# Mutating a nanobody against a four-helix bundle

The target is a four-helix bundle protein from Eubacteriales bacteria. The site of interest combines its N-terminal segment with helical stretches near both ends of the chain.

Target sequence: MSVKSYKELLVWQKAMLLTEETYRLAKLLPREELYALSGQMRRAAVSIPSNIAEGQARSSTKEFVNFLSIARGSTAELETQLTICVRLKYLQQSQTGPALSLCSEVGKMLNALIGKLSAAH

Starting nanobody (VHH): QVQLQESGGGLVQAGGSLRLSCAASEHIFNSPIMGWFRQAPGKEREFVAAIDWGYDFIYYADSVKGRFTISRDNAKRTQYLQMSSLKPEDTAVYYCAASEDDYGSISKDDFDYWGQGTQVTVSS

The predicted pose of the binder on its target:
């Protein structure tokens, strides 16, 4: 793996798009959620590309894998929070479709990257 | 047989358009990532655009976003780069490339297959 910058990882690019989409959706939540669910969603979304970037910037593959694992966890957290928004009727299922698709794609890409890096030791 | 072959380069005036084609063998055309790089004289080969087929994701370098469009014709196993609003800074040899890695790298060092390149020259 010859990546010299986290910007060369498409998973980072997709995580940035997921963050943008999450911020758009968070604005649709009721105002009482601004510092609750909406705030948690925004924090989880930002955490994904942030941990990918920090992991790549670290000096060892083991650290990179650890940060990618954190990003994967934040992806699952965000997916759960989007699902909560649908169940609470804050958002329709059609509104969350693009963000949920990005969550699934980012999760698969993180798994592939973690697997590649772990096999290389 | 030729694994990747670019065509469609040439001389074009600033503001003009050009479409590059990349014919690929079936194995290479089905690679998880296909894309385009370019190299101007005296510079390193740089990323232009890519398609990640597994995730239906298209990504463009900032310098070409809004002007270039990547697409494909599955029946012909051909990838296209439609270039519009061309600038003298777009002058380079353009390379078609493919990567078998499924984790989505656009680093040139992670691409496994390369064409021989086609020259694009944009006159001012």
């Amino acid at each position: 793996m010859s990546v010299k910058s986290y910007k060369e990882l498409l998973v980072w690019q997709k995580a940035m798009l997921l963050t943008e989409e999450t911020y758009r959706l968070a604005k649709l939540l009721p105002r009482e959620e601004l510092y609750a669910l909406s705030g948690q969603m925004r924090r989880a979304a930002v955490s994904i590309p942030s941990n990918i970037a920090e992991g790549q910037a670290r000096s060892s593959t083991k650290e990179f894998v650890n940060f990618l694992s954190i990003a994967r966890g934040s992806t699952a957290e965000l997916e759960t929070q989007l699902t909560i928004c649908v169940r609470l009727k804050y958002l329709q299922q059609s509104q969350t479709g693009p963000a949920l698709s990005l969550c699934s794609e980012v999760g698969k890409m993180l798994n592939a990257l973690i697997g590649k890096l772990s096999a290389a030791h | 047989q030729v694994q990747l072959q670019e065509s469609g380069g040439g001389l074009v005036q600033a503001g003009g358009s050009l479409r590059l084609s990349c014919a690929a063998s079936e194995h290479i055309f089905n690679s998880p990532i296909m894309g385009w790089f370019r190299q101007a004289p005296g510079k390193e080969r740089e990323f232009v655009a890519a398609i990640d087929w597994g995730y239906d994701f298209i990504y463009y370098a900032d310098s070409v976003k809004g002007r270039f469009t990547i697409s494909r014709d599955n029946a012909k196993r051909t990838q296209y780069l439609q270039m519009s609003s061309l600038k003298p800074e777009d002058t380079a040899v353009y390379y078609c490339a493919a990567s078998e890695d499924d984790y989505g790298s656009i680093s040139k060092d992670d691409f496994d297959y390369w064409g021989q390149g086609t020259q694009v020259t944009v006159s001012s």

All structures and binding outcomes here come from computation, with none measured experimentally. Each mutant is compared with the parent sequence, the best design up to that point. Mutations are always in the binder, and numbering is sequential along each chain.

## p.Tyr59Asn + p.Gly104His + p.Ser107Asp + p.Asp109Gly

What happens when binding loop CDR2 loses a ring and CDR3 gains one?

Prediction: Binding is expected to be impaired. Neither design can be placed reliably on the target, so contacts offer no explanation.

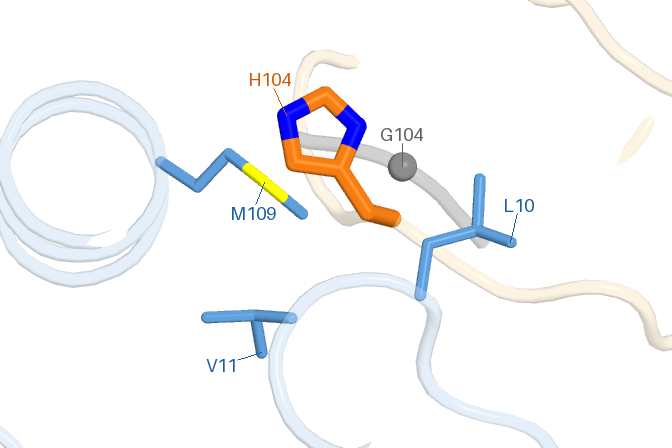
The p.Gly104His site, with the old residue gray, the new one orange, and target Leu10, Val11 and Met109 blue. In every panel, a dashed line is a polar contact in that particular model; the text follows the consensus of the predictions, so the two can differ.

## p.Asp52Glu + p.Gly104Asp + p.Asp109Gly + p.Asp110Ser

What does redistributing negative charge do?

Prediction: It impairs modelled binding. There is again no dependable complex to interpret, and the starting sequence stays.

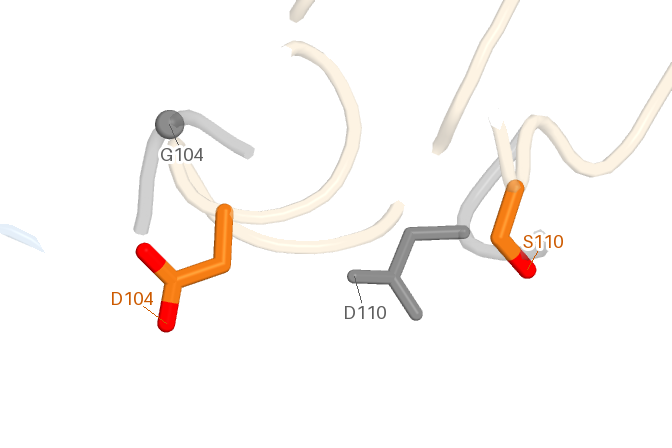
Mutations p.Gly104Asp + p.Asp110Ser, with the old binder overlaid on the new pose and no target residue near enough to draw.

## p.Asp52Tyr + p.Tyr55Ile + p.Asp56Ser + p.Ser107His

How does a less acidic CDR2 fare alongside a CDR3 histidine?

Prediction: This mutant is predicted to improve binding and becomes the parent sequence.

A well-defined complex appears. Binder Tyr52 rests against target Leu10 and Met109, while binder Ile55 meets target Lys14, Glu105 and Met109. Binder His107 lies against target Ser2, Val3 and Glu8, hydrogen-bonding to the Ser2 backbone. Binder Ser56 has no consistent partner.

Tyrosine plausibly suits the greasy leucine and methionine better than aspartate, whose charge is costly to bury, but the four mutations share the credit.

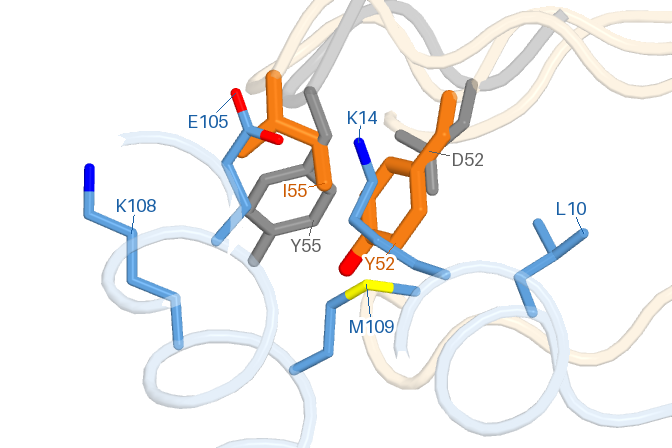
Mutations p.Asp52Tyr + p.Tyr55Ile with target Leu10, Lys14, Glu105 and Met109.

## p.Ile55Lys + p.Asp102Tyr + p.Ser105His

What comes of adding a lysine and two rings?

Prediction: Computed binding is greatly impaired. Binder Asp102 and Ser105 only graze the target, whereas Ile55 sits against target Lys14 and Met109. A lysine there may repel the former and suit the latter poorly, though the new rings could also crowd the interface.

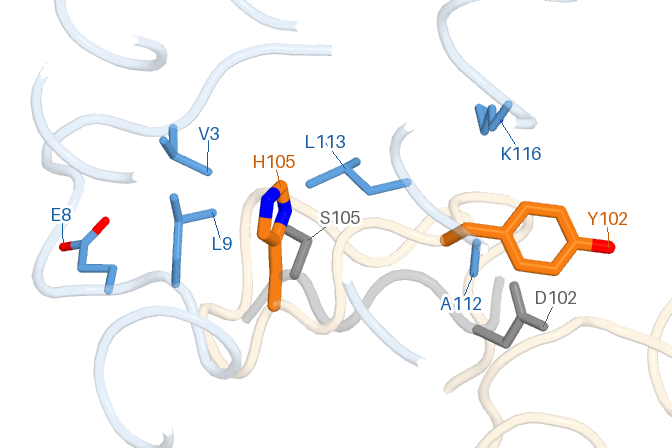
Mutations p.Asp102Tyr + p.Ser105His with target Val3, Glu8 and Ala112.

## p.Ser105Asn + p.His107Tyr

How do two larger CDR3 side chains perform?

Prediction: They are expected to impair binding sharply. Binder Ser105 brushes target Val3 and Glu8, where His107 also sits and bonds to the neighbouring Ser2 backbone. The mutant has no reliable placement, perhaps because this corner lacks room.

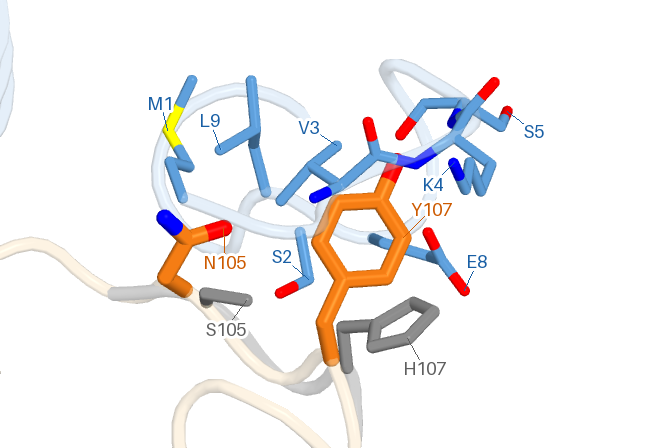
Mutations p.Ser105Asn + p.His107Tyr overlaid on the parent pose, with target Ser2, Val3 and Glu8.

## p.Tyr52Ser + p.Tyr103Gln

What if two tyrosines become smaller polar residues?

Prediction: A large impairment of binding is predicted. Binder Tyr52 covers target Leu10 and Met109, and binder Tyr103 lies against target Met1, Ala112, Leu113 and Lys116. Serine and glutamine probably cannot cover these largely nonpolar surfaces as the rings do.

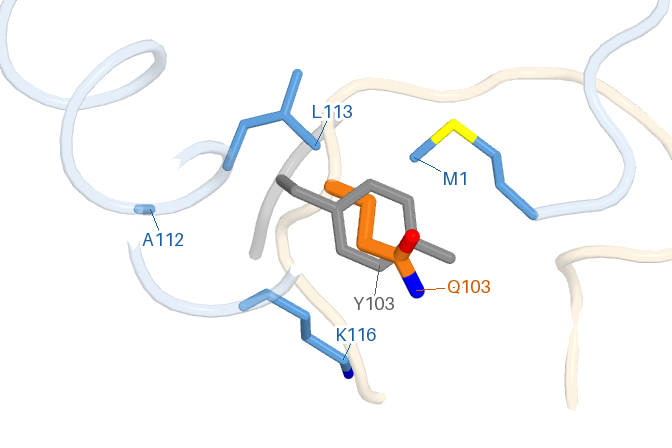
Mutation p.Tyr103Gln with target Met1, Ala112, Leu113 and Lys116.

## p.Tyr52Lys + p.Asp102Gly + p.Asp110Ser

Where does a shift toward positive charge lead?

Prediction: Modelled binding is severely impaired. Lysine puts a charge where binder Tyr52 meets hydrophobic side chains. Serine may not reproduce the hydrogen bonds from binder Asp110 to target Ser2, and glycine could loosen CDR3.

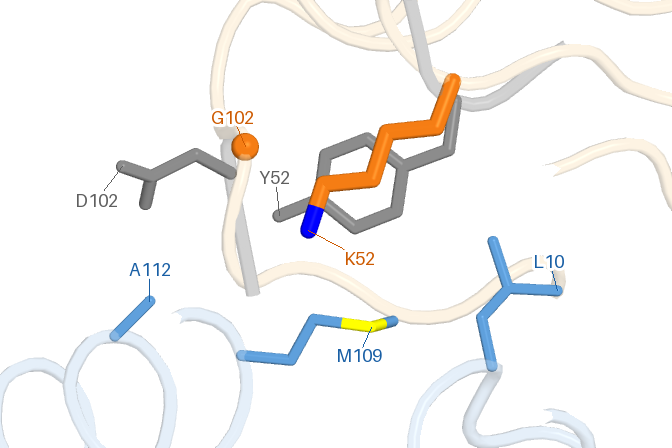
Mutations p.Tyr52Lys + p.Asp102Gly overlaid on the parent pose, with target Leu10, Met109 and Ala112.

## p.Tyr52Ile + p.Phe57Glu + p.Tyr59Leu

What follows from replacing three CDR2 aromatics?

Prediction: The set is predicted to impair binding greatly. Binder Phe57 spans target Leu10, Gln13, Lys14 and Leu17, while binder Tyr59 touches that same Leu10 and hydrogen-bonds to Gln13. With Tyr52 also gone, the cluster of rings around target Leu10 disappears, which may explain why no clear complex forms.

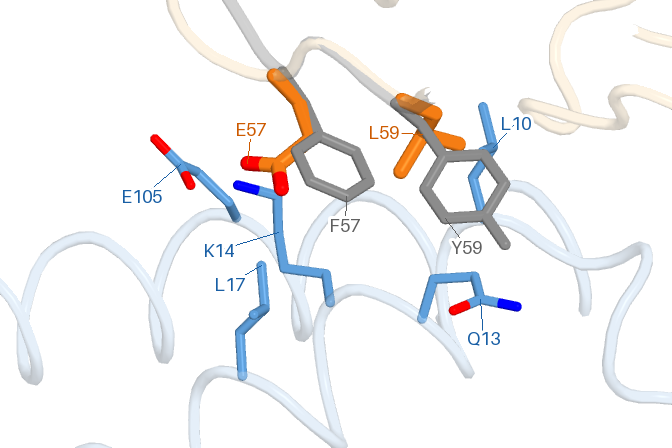
Mutations p.Phe57Glu + p.Tyr59Leu overlaid on the parent pose, with target Leu10, Gln13, Lys14 and Leu17.

## p.Tyr52Met + p.Ile55Phe + p.Ile106Thr + p.Asp110Asn

How does reshaping hydrophobic residues while removing a charge play out?

Prediction: Binding is computed to be heavily impaired. Binder Ile106 leans on target Glu8 and Leu10, with a backbone hydrogen bond to Glu8. Threonine could keep that bond but offers less nonpolar surface. The other mutations also alter contact residues, so the cause is unresolved.

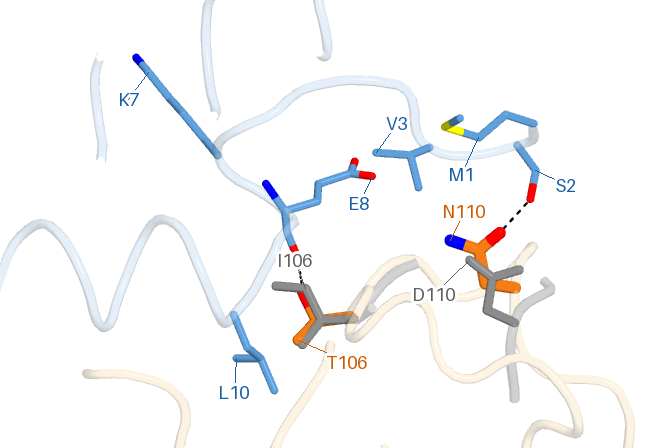
Mutations p.Ile106Thr + p.Asp110Asn with target Met1, Ser2, Glu8 and Leu10.

## p.Ile33Val + p.Trp53Val + p.Ser99Asp

What do two valines and an aspartate bring?

Prediction: They improve predicted binding, and all three enter the parent sequence. Binder residue 33, in CDR1, skims target Leu10 before and after, while positions 53 and 99 have no lasting contact in either design. The contacts do not explain the gain.

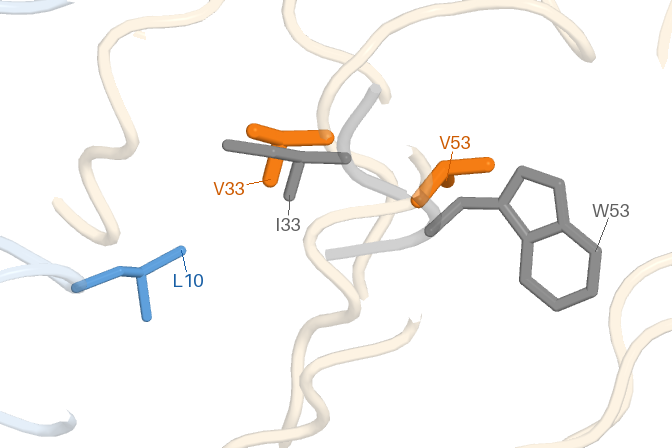
Mutations p.Ile33Val + p.Trp53Val with target Leu10.

## p.Tyr52Asn + p.Tyr59His

How do asparagine and histidine compare with the CDR2 tyrosines?

Prediction: The pair is expected to impair binding strongly. Both binder tyrosines press against target Leu10, and Tyr59 bonds to target Gln13. Their replacements can form hydrogen bonds too, but probably lack the reach and nonpolar area.

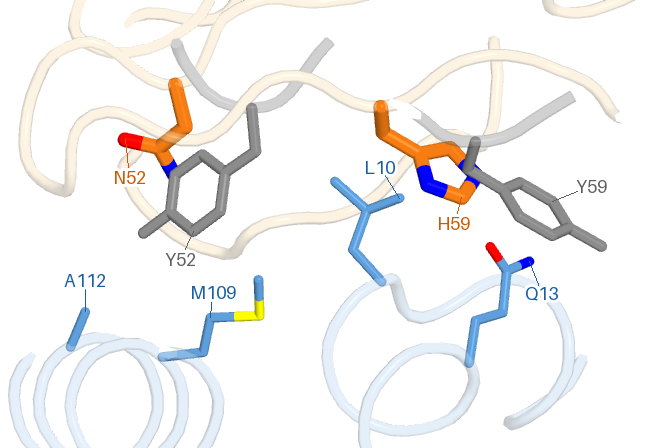
Mutations p.Tyr52Asn + p.Tyr59His with target Leu10, Gln13 and Met109.

## p.Ile28Thr + p.Ile55Phe + p.Asp102Glu + p.Asp110Asn

What results from changing all three loops?

Prediction: Modelled binding is greatly impaired. Binder Ile28 has no regular target partner, and Asp102 only brushes target Ala112. Likelier causes are phenylalanine's bulk against target Lys14, Glu105 and Met109, or altered hydrogen bonding from binder position 110 to target Ser2.

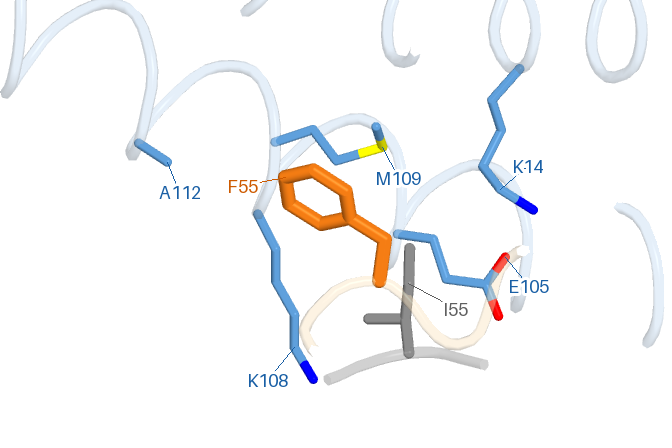
Mutation p.Ile55Phe overlaid on the parent pose, with target Lys14, Glu105 and Met109.

## p.Ile55Met + p.Phe57Leu + p.Asp101Ser + p.Asp109Glu

What is the effect of mostly conservative swaps?

Prediction: They are predicted to impair binding severely. Serine cannot make the salt bridge joining binder Asp101 to target Lys116. Methionine and leucine remain hydrophobic, but may fit around target Lys14 less well than binder Ile55 and Phe57.

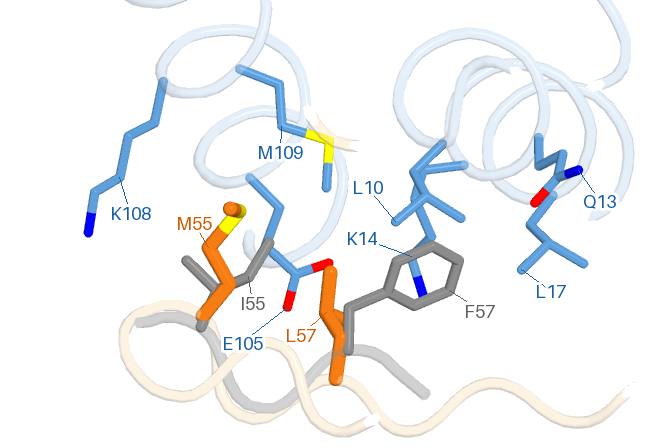
Mutations p.Ile55Met + p.Phe57Leu with target Leu10, Lys14, Leu17 and Met109.

## p.Gly104Leu + p.Ser105Thr + p.Ile106Thr + p.His107Asp

What if four consecutive CDR3 residues change?

Prediction: Computed binding is sharply impaired. Binder Gly104 and Ile106 form backbone-to-backbone hydrogen bonds with target Leu10 and Glu8, respectively. Replacing tiny, flexible glycine may disrupt this pairing, and binder Asp107 could repel target Glu8.

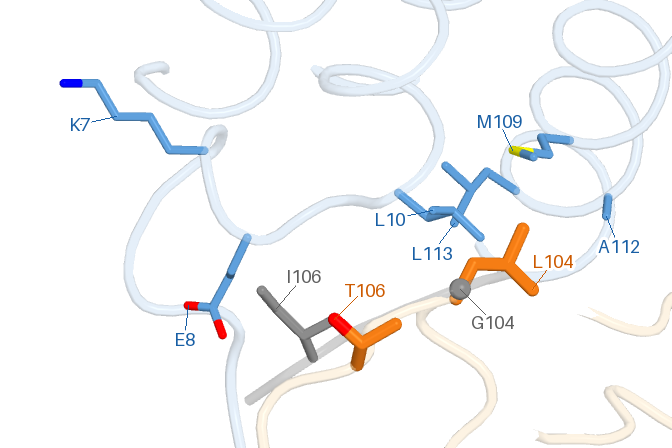
Mutations p.Gly104Leu + p.Ile106Thr with target Glu8, Leu10 and Met109.

## p.Ile58Thr + p.Lys108Pro

How does the binder respond to a threonine and a proline?

Prediction: The pair is predicted to improve binding greatly and joins the parent sequence. Neither position consistently touches the target, before or after, so direct contacts give no explanation. Proline restricts the backbone and might steady CDR3 between binder His107 and Asp110, but neither mutation is tested alone.

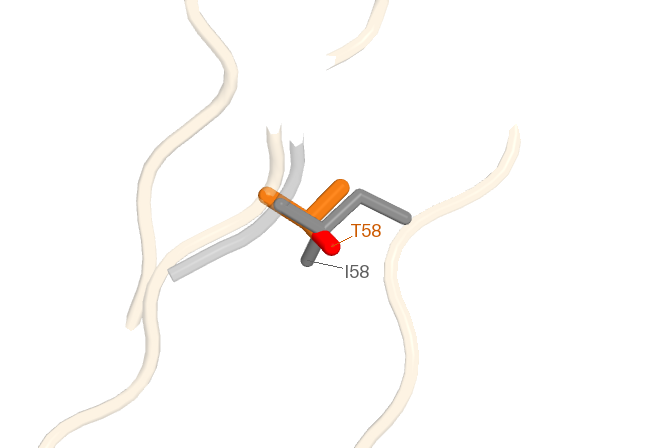
Mutation p.Ile58Thr, with no target residue near enough to draw.

## p.Tyr52Leu + p.Ile55Phe + p.Asp102Glu + p.Tyr103Phe

What do more hydrophobic loops deliver?

Prediction: Binding is expected to be heavily impaired, so the parent sequence stands. In it, binder Asp102 now sits against target Ala112, and binder Tyr103 meets target Met1, Leu113, Lys116 and Leu117. The mutations lengthen the first, strip the second's hydroxyl, and reshape both CDR2 residues touching target Met109. Fit may matter more than hydrophobicity alone.

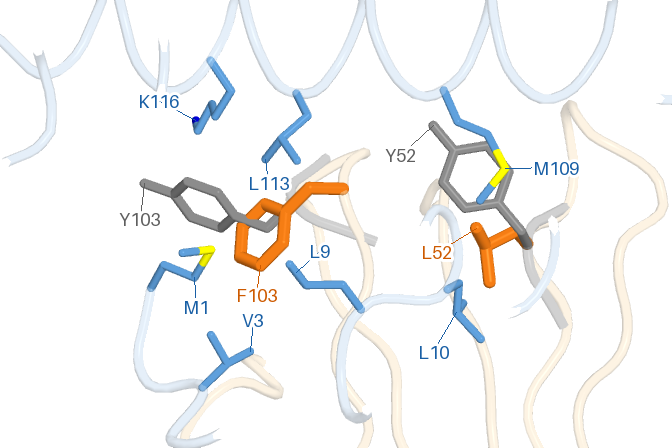
Mutations p.Tyr52Leu + p.Tyr103Phe overlaid on the parent pose, with target Met1, Leu10, Met109 and Leu113.

## What this target wants from a binder

The best design overall carries p.Ile33Val + p.Asp52Tyr + p.Trp53Val + p.Tyr55Ile + p.Asp56Ser + p.Ile58Thr + p.Ser99Asp + p.Ser107His + p.Lys108Pro. Its interface is modelled with confidence, and its predicted binding is far better than the starting nanobody's.

Final sequence: QVQLQESGGGLVQAGGSLRLSCAASEHIFNSPVMGWFRQAPGKEREFVAAIYVGISFTYYADSVKGRFTISRDNAKRTQYLQMSSLKPEDTAVYYCAADEDDYGSIHPDDFDYWGQGTQVTVSS

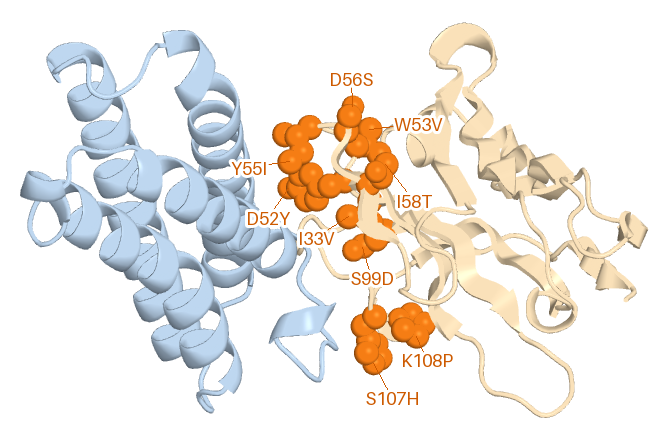
The final complex, with the target pale blue, the binder pale orange and side chains that differ from the start as orange spheres.

In CDR2, the predictions favor aromatic Tyr52, Phe57 and Tyr59 around target Leu10, with a hydrogen bond to target Gln13 and branched, nonpolar Ile55 against target Met109. Binder Val33 adds CDR1 packing against target Leu10.

In CDR3, they favor acidic Asp101 opposite target Lys116, Asp102 beside target Ala112, and aromatic Tyr103 against target Met1, Leu113 and Leu117. Small Gly104 and nonpolar Ile106 pair with the target's backbone, while binder His107 and Asp110 supply polar partners for its N-terminus.

The predictions argue against losing these rings, charging the hydrophobic contacts, or enlarging binder positions 55 and 104, although every such change is tested alongside others. Once this interface is in place, they favor preserving it and varying the positions at or beyond its edge.